Researcher: A glutamate on an acidic helix, approached by both CDR1 and CDR2 of a nanobody, marks the site on our target, an Hpt domain-containing protein from Butyrivibrio.

Target: MDINKIISQIKEIEGTDIETALSYCADDEEIYVETVQDFIEDDRGSAVNEAFIQEDIDSYHINAHALKNLCYTIGLVPLGDKAKELDDAAKAGDFGYIKAHNDELMKAYTDTVSRLTAILNK

Starting nanobody: ELQLVESGGGLVQAGGSLTVSCAASGFTVSTSRMGWSRQAPGKERELVAYILRSGSTKYEDTVKGRFTISRDNAKNTLYLQMNSLKPEDTAMYYCARITFLSPERNYWGQGTQVTVSG

The predicted pose of the binder on its target:
């Protein structure tokens, strides 16, 4: 595993705030990379989508909120922002908004996880 | 079900050595981030050593050079070899599976007591 190459490739993901994410990891790049692995294994986007399928707005809020925070922790700001929009909608009880935008979040999530997985050679 | 069982604690004289073990079940130690924490009477629990999923090791400054964390894939077991022991190393030593993203940094083992007499 080439840490420098992995970090360089993650920086190429548009809108990534790796400097802030590294500060959460005591500026330790090895810890950061393992935190990204944890993000992929947690697979929170699948939990969000399951809540959507079940039309369970409370579960949707819990999981979208978690997804948002996990994204910001590893510096995936654009994906975190999309999760925040849907989390805010869940808090407001606006399932109509969630129905209209859940597919966009899932697409962005799946594309990001696929890209991270390729970078980490998983 | 996840289980962590520590063993190997005991009484040792200052300057001595001791190795504690942690047998794991329900997950694979060799691909997990694992660590040892300790808690002395009246003090907060502190992480003293951990091994990353990559195999890289990290140590708290007060134990660096004296303690060695390792894992045995065949036995699914985590070890902490402690050399040049000091009375301030006296504590309950706990094995942990560590996640950086989860707020549940739950302690999984019951601990093993290490007592260093001076």
């Amino acid at each position: 595993m080439d840490i420098n190459k992995i970090i360089s490739q993650i920086k190429e993901i548009e809108g990534t705030d790796i400097e802030t994410a590294l500060s959460y990891c005591a500026d330790d790049e090895e810890i950061y990379v393992e935190t990204v692995q944890d993000f992929i294994e947690d697979d929170r986007g699948s939990a969000v989508n399951e809540a959507f399928i079940q039309e369970d707005i409370d579960s949707y809020h819990i999981n979208a909120h978690a997804l948002k925070n996990l994204c910001y922790t590893i510096g995936l700001v654009p994906l975190g922002d999309k999760a925040k929009e849907l989390d805010d909608a869940a808090k407001a009880g606006d399932f109509g908004y969630i129905k209209a935008h859940n597919d966009e979040l899932m697409k962005a999530y799946t594309d990001t996880v696929s890209r991270l997985t390729a970078i980490l050679n998983k | 079900e996840l289980q962590l069982v520590e063993s190997g604690g005991g009484l040792v004289q200052a300057g001595g050595s001791l190795t504690v073990s942690c047998a794991a079940s329900g997950f694979t130690v060799s691909t997990s981030r694992m660590g040892w924490s300790r808690q002395a009477p009246g003090k907060e629990r502190e992480l003293v050593a951990y091994i990353l999923r990559s195999g890289s090791t990290k140590y708290e400054d007060t134990v660096k050079g004296r303690f060695t964390i390792s894992r045995d894939n065949a036995k699914n077991t985590l070890y902490l070899q402690m050399n040049s022991l000091k009375p301030e190393d006296t504590a309950m030593y706990y094995c942990a599976r560590i996640t950086f993203l989860s707020p549940e940094r739950n302690y999984w083992g019951q601990g093993t007591q290490v007592t260093v007499s001076g």

Modeller: The structures and binding effects here are inferred by computation, not observed. Numbering runs sequentially along each chain, without an antibody scheme, and every change is in the binder.

Researcher: How should R33A rank against the starting design, our first reference?

Modeller: Above it in predicted binding, so it becomes the reference. This CDR1 arginine gives up salt bridges to target E34 and D38, but binder R53 gains a salt bridge and hydrogen bond to E34. The two arginines may have been competing for that acid.

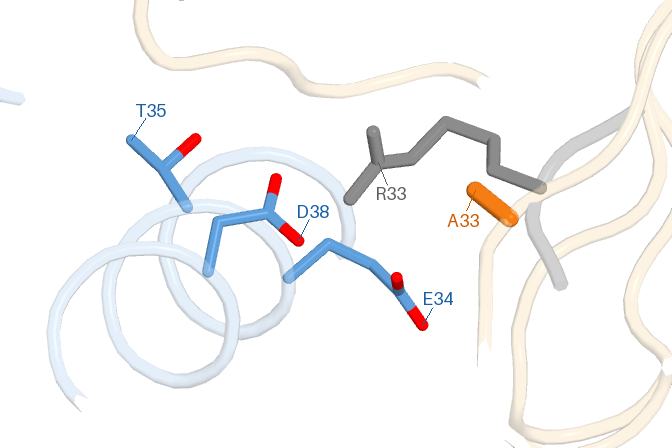
R33A beside target E34, T35 and D38, with the old side chain gray, the new one orange and target residues blue. Only one of the repeated predictions is pictured each time, with dashes for its possible hydrogen bonds; the text goes by what most predictions agree on, which may be fewer bonds.

Researcher: Does K58F weaken the interaction?

Modeller: Yes, greatly, the predictions say. The CDR2 lysine pairs with target D28 and E30, charges that phenylalanine cannot balance. That may be why this candidate finds no reliable placement.

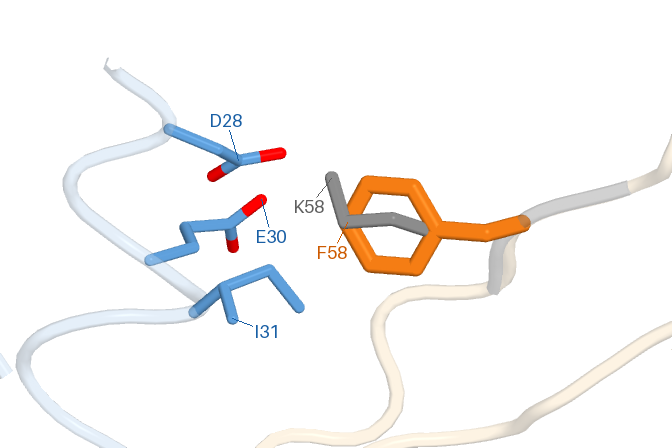
K58F overlaid on the earlier pose, near target D28, E30 and I31.

Researcher: Is Y50R+R53Q+S54G expected to enhance or reduce affinity?

Modeller: To reduce it sharply, leaving the binding geometry uncertain. Glutamine cannot keep binder R53's salt bridges to target E34, D38 and E41. Binder Y50 and S54 make only glancing contact, though any of these CDR2 changes could contribute.

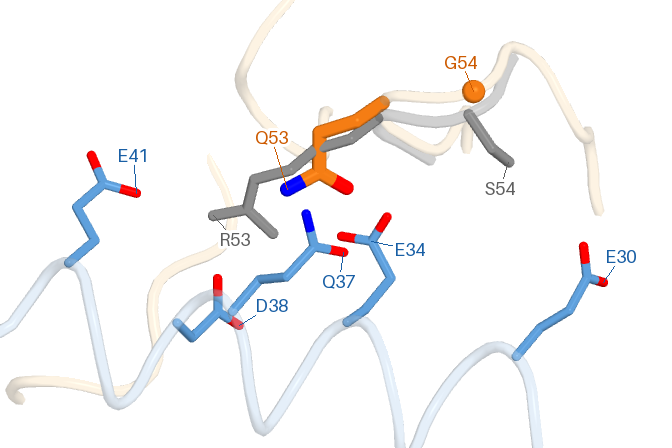
R53Q and S54G overlaid on the earlier pose, near target E34, D38 and E41.

Researcher: In which direction does R53Y+K58N push binding?

Modeller: Steeply downward, as modelled, with no convincing complex. Both positive charges go, one facing target E34, D38 and E41, the other D28 and E30, which probably leaves CDR2 poorly matched to these acids.

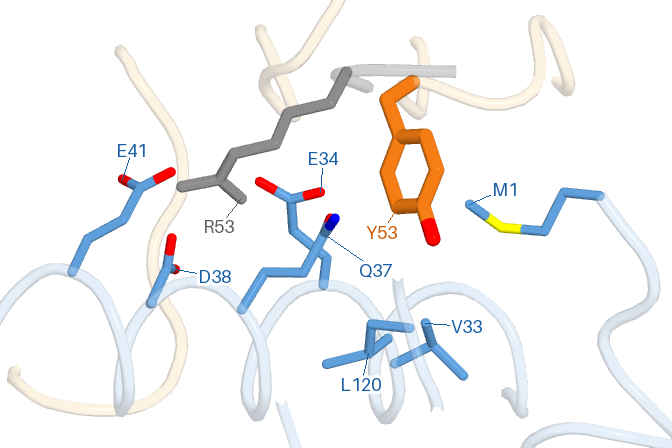
R53Y near target E34, Q37, D38 and E41.

Researcher: How is binding affected by L52K+R53Y+I98Y?

Modeller: Very negatively in the prediction, which settles on no trustworthy arrangement. Binder L52 rests against target E30, I31 and E34, while I98 in CDR3 merely grazes target D38. Losing the leucine's fit along with R53's charge is a plausible cause.

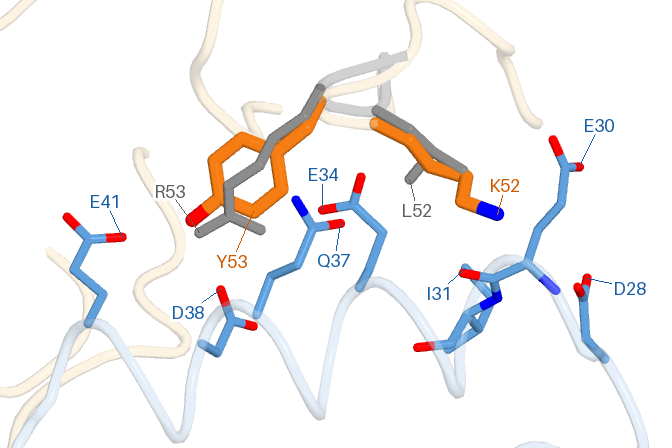
L52K and R53Y overlaid on the earlier pose, near target E30, I31 and E34.

Researcher: Is binding diminished with T31A+T99N?

Modeller: No, it is predicted to be enhanced, and both changes carry forward. Position 31 in CDR1 still just brushes target E41, and position 99 in CDR3 loses its hydrogen bond to target D38. However, binder L101 leaves target D42, meets T35 and T73, and hydrogen-bonds to D38 through its backbone. CDR3 may be seated better.

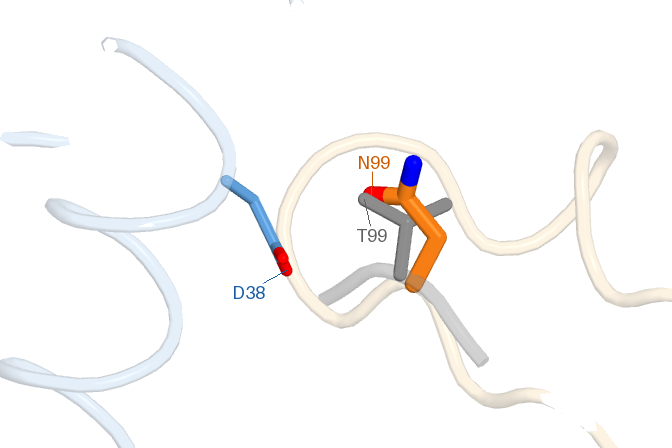
T99N beside target D38.

Researcher: Where does R53Y+L101R rank against the reference?

Modeller: Far below it in computed binding, without a dependable placement. Besides removing R53's salt bridges, it puts a charge where leucine nestles among target T35, F39, L70 and T73, a largely nonpolar patch that probably suits arginine poorly.

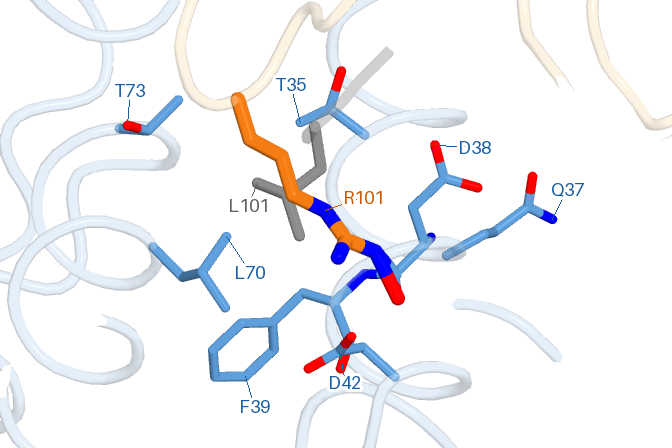
L101R near target T35, F39, L70 and T73.

Researcher: Does A31T+N99T+N106Y weaken the interaction?

Modeller: Yes, a large weakening is predicted. With both threonines restored, binder L101 loses its hydrogen bond to target D38 and its contact with T73. Position 106 in CDR3 has no lasting contact either way, so contacts cannot explain its part.

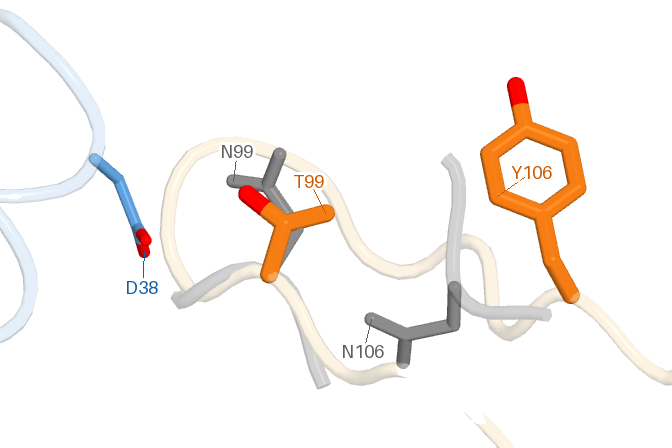
N99T and N106Y, with target D38.

Researcher: Should we expect I98L+N99R+S102T to raise or lower affinity?

Modeller: It is expected to raise it, making this candidate the reference. Where asparagine only skimmed target D38, R99 lies against it and forms a salt bridge with E41. Binder L101 also reaches target I74, and binder A33 engages target E34. Since L98 and T102 make little or no contact, the added charge is an attractive explanation, but it is not isolated.

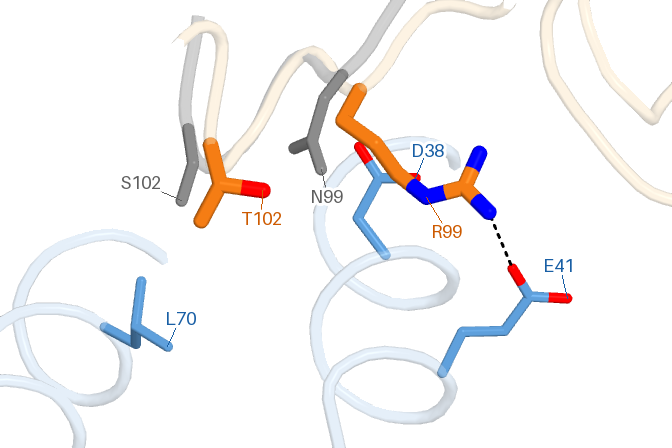
N99R and S102T, with target D38, E41 and L70.

Researcher: Which way does R99H+L101F move binding?

Modeller: Far downward, by prediction. Histidine loses the bridge to target E41, while phenylalanine meets target Y24 and C25 but leaves D38, F39, L70 and I74. Binder F100 also loses its backbone hydrogen bond to D38. The ring may be too bulky for leucine's place.

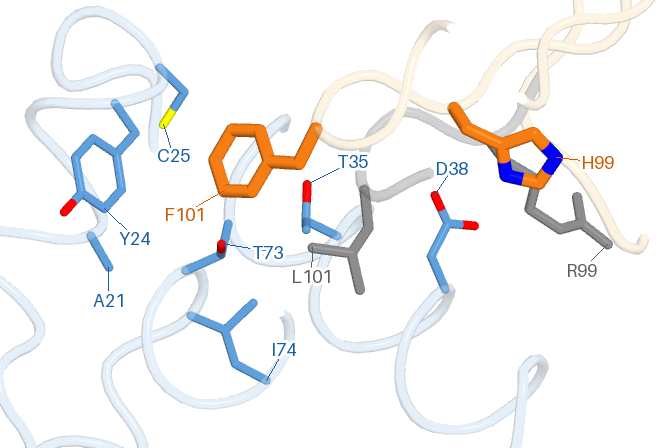
R99H and L101F, with target Y24, C25, T35 and D38.

Researcher: How does R53H affect binding?

Modeller: Negatively, as modelled. Histidine keeps the backbone hydrogen bond to target E34 and contact with Q37, but the salt bridges to E34, D38 and E41 vanish. As a lone change, it suggests that charge matters here.

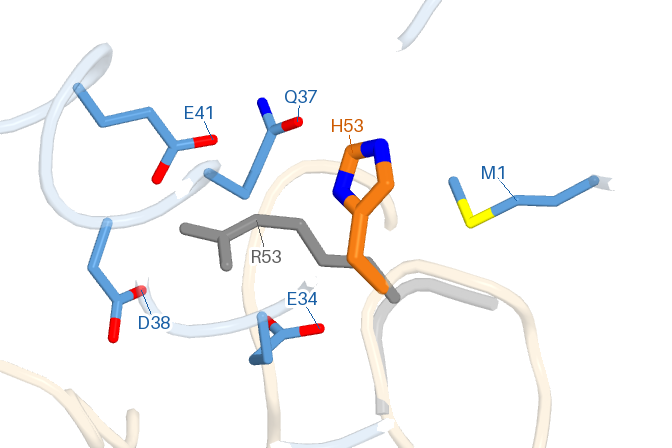
R53H beside target E34, Q37, D38 and E41.

Researcher: Is binding diminished in the R99N+L101Y candidate?

Modeller: Yes, the predicted loss is large. Asparagine gives up the bridge to target E41. Tyrosine still touches target T35, D38 and L70, but not F39, T73 or I74, again hinting that a ring fits poorly, although the two effects cannot be separated.

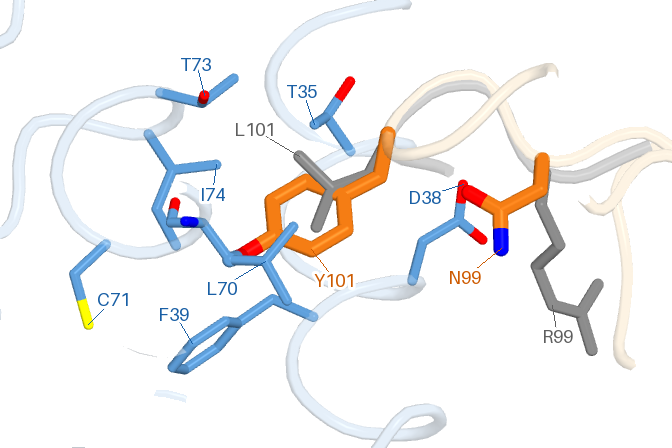
R99N and L101Y, with target T35, D38, F39 and L70.

Researcher: How should R53S+S56R be ranked?

Modeller: Below the reference in expected binding. In CDR2, R56 replaces a hydrogen bond to target E30 with salt bridges to D28 and E30. Binder S53 hydrogen-bonds to target E34 and Q37 but lacks arginine's bridges. Relocating the charge apparently does not repay that loss.

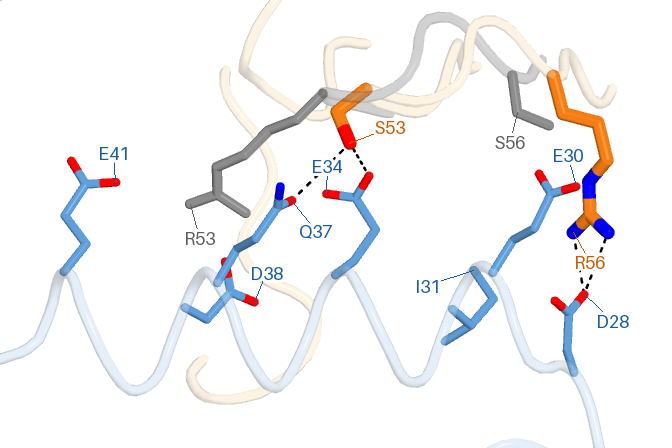
R53S and S56R, with target D28, E30, E34 and Q37.

Researcher: Does R53E+S56K+R105N loosen the interaction?

Modeller: Yes, severely, according to the predictions. Binder K56 pairs with target D28 and E30, but E53 brings a negative charge close to target E34, probably repelling it. In CDR3, N105 also forfeits a salt bridge to target D42.

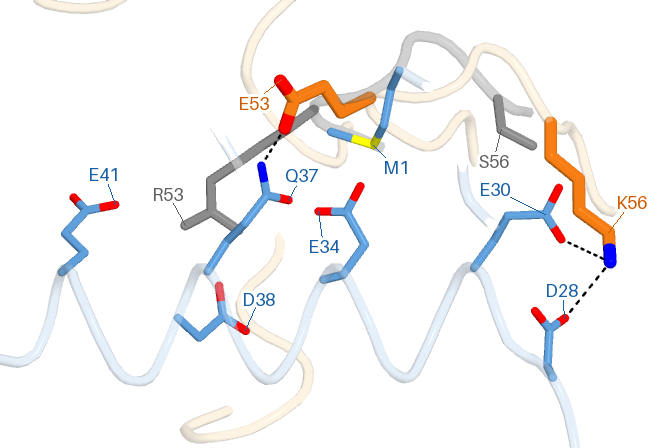
R53E and S56K, with target D28, E30 and E34.

Researcher: Is R53K+S54N+S56T likely to enhance or reduce affinity?

Modeller: It is expected to reduce it greatly. Lysine retains bridges to target D38 and E41, but loses the bridge to E34 and the hydrogen bond to that residue's backbone. Binder T56 touches target E30 without serine's hydrogen bond, and N54 stays peripheral. Charge alone may not replace these bonds.

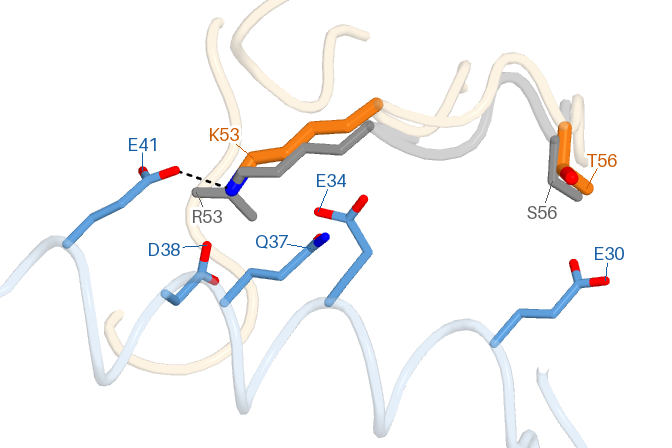
R53K and S56T, with target E30, E34, D38 and E41.

Researcher: In which direction does R105Y push binding?

Modeller: Strongly downward, as computed. Arginine pairs with target D42, despite target R44 nearby, whereas tyrosine hardly reaches target A66 and L70. Binder F100 shifts from target I31 and E34 toward F39 and D42, so the bridge may help position CDR3.

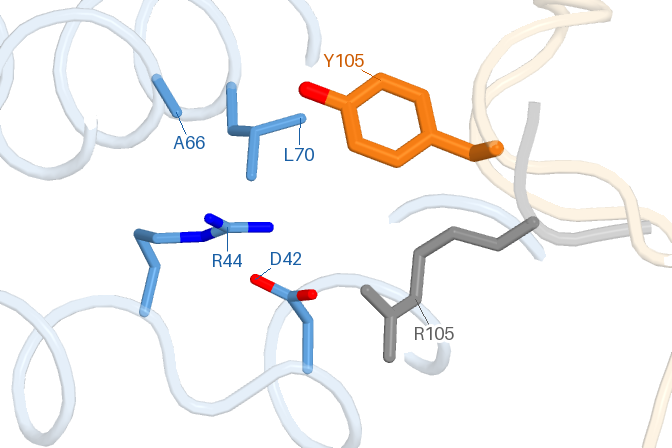
R105Y near target D42, R44, A66 and L70.

Researcher: How is binding affected by L52S+T102S?

Modeller: The predicted effect is strongly negative. Binder S52 keeps contact with target E34 but loses E30 and I31, and binder A33 and L101 lose contacts too. Position 102 remains marginal, so lost leucine packing seems the likelier cause.

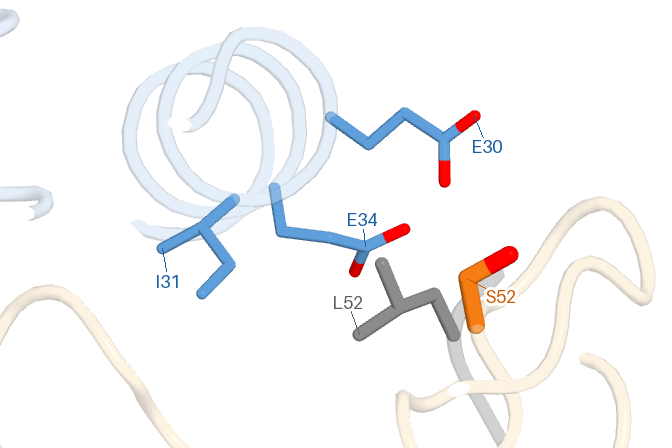
L52S beside target E30, I31 and E34.

Researcher: Is binding diminished with L101V?

Modeller: Yes, it is modelled as diminished. Valine keeps target T35, D38, F39 and L70, but loses T73, I74 and the backbone hydrogen bond to D38. It appears too short to fill the patch.

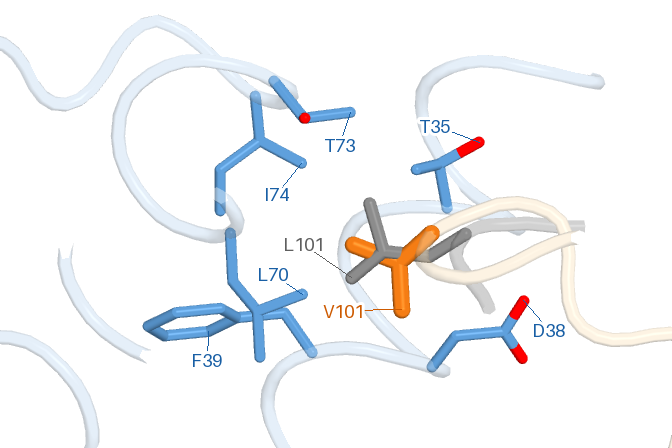
L101V among target F39, L70, T73 and I74.

Researcher: Which design comes out best overall?

Modeller: The one carrying T31A+R33A+I98L+T99R+S102T. It has a confidently modelled interface and is predicted to bind far better than the start.

Its sequence: ELQLVESGGGLVQAGGSLTVSCAASGFTVSASAMGWSRQAPGKERELVAYILRSGSTKYEDTVKGRFTISRDNAKNTLYLQMNSLKPEDTAMYYCARLRFLTPERNYWGQGTQVTVSG

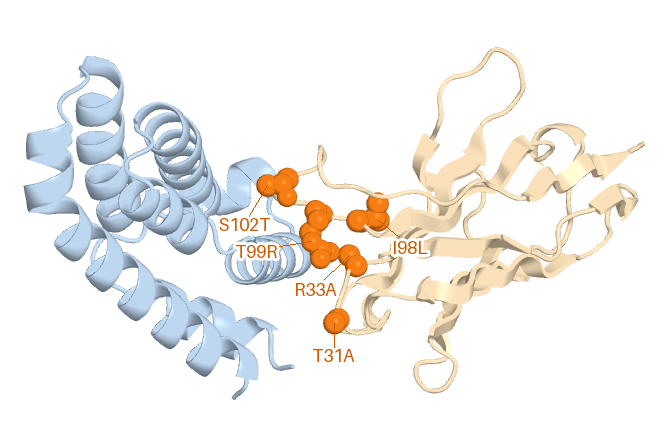
The whole final complex, with the target pale blue, the binder pale orange and side chains that differ from the start as orange spheres.

Researcher: What does this target want from a binder?

Modeller: The predictions favor well-placed positive charges along its acidic face: binder R53 against target E34, D38 and E41, binder R105 against target D42, and probably binder R99 against target E41. They also favor leucine at binder position 101, spanning target F39, L70, T73 and I74, and probably at 52, over target I31. More charge is not always preferred, since alanine outranks arginine at binder position 33. The predictions argue against replacing R53, placing aromatic rings at 58 or 105, or shortening L101. Rings or arginine at 101 also fare badly, though they appear only alongside other changes.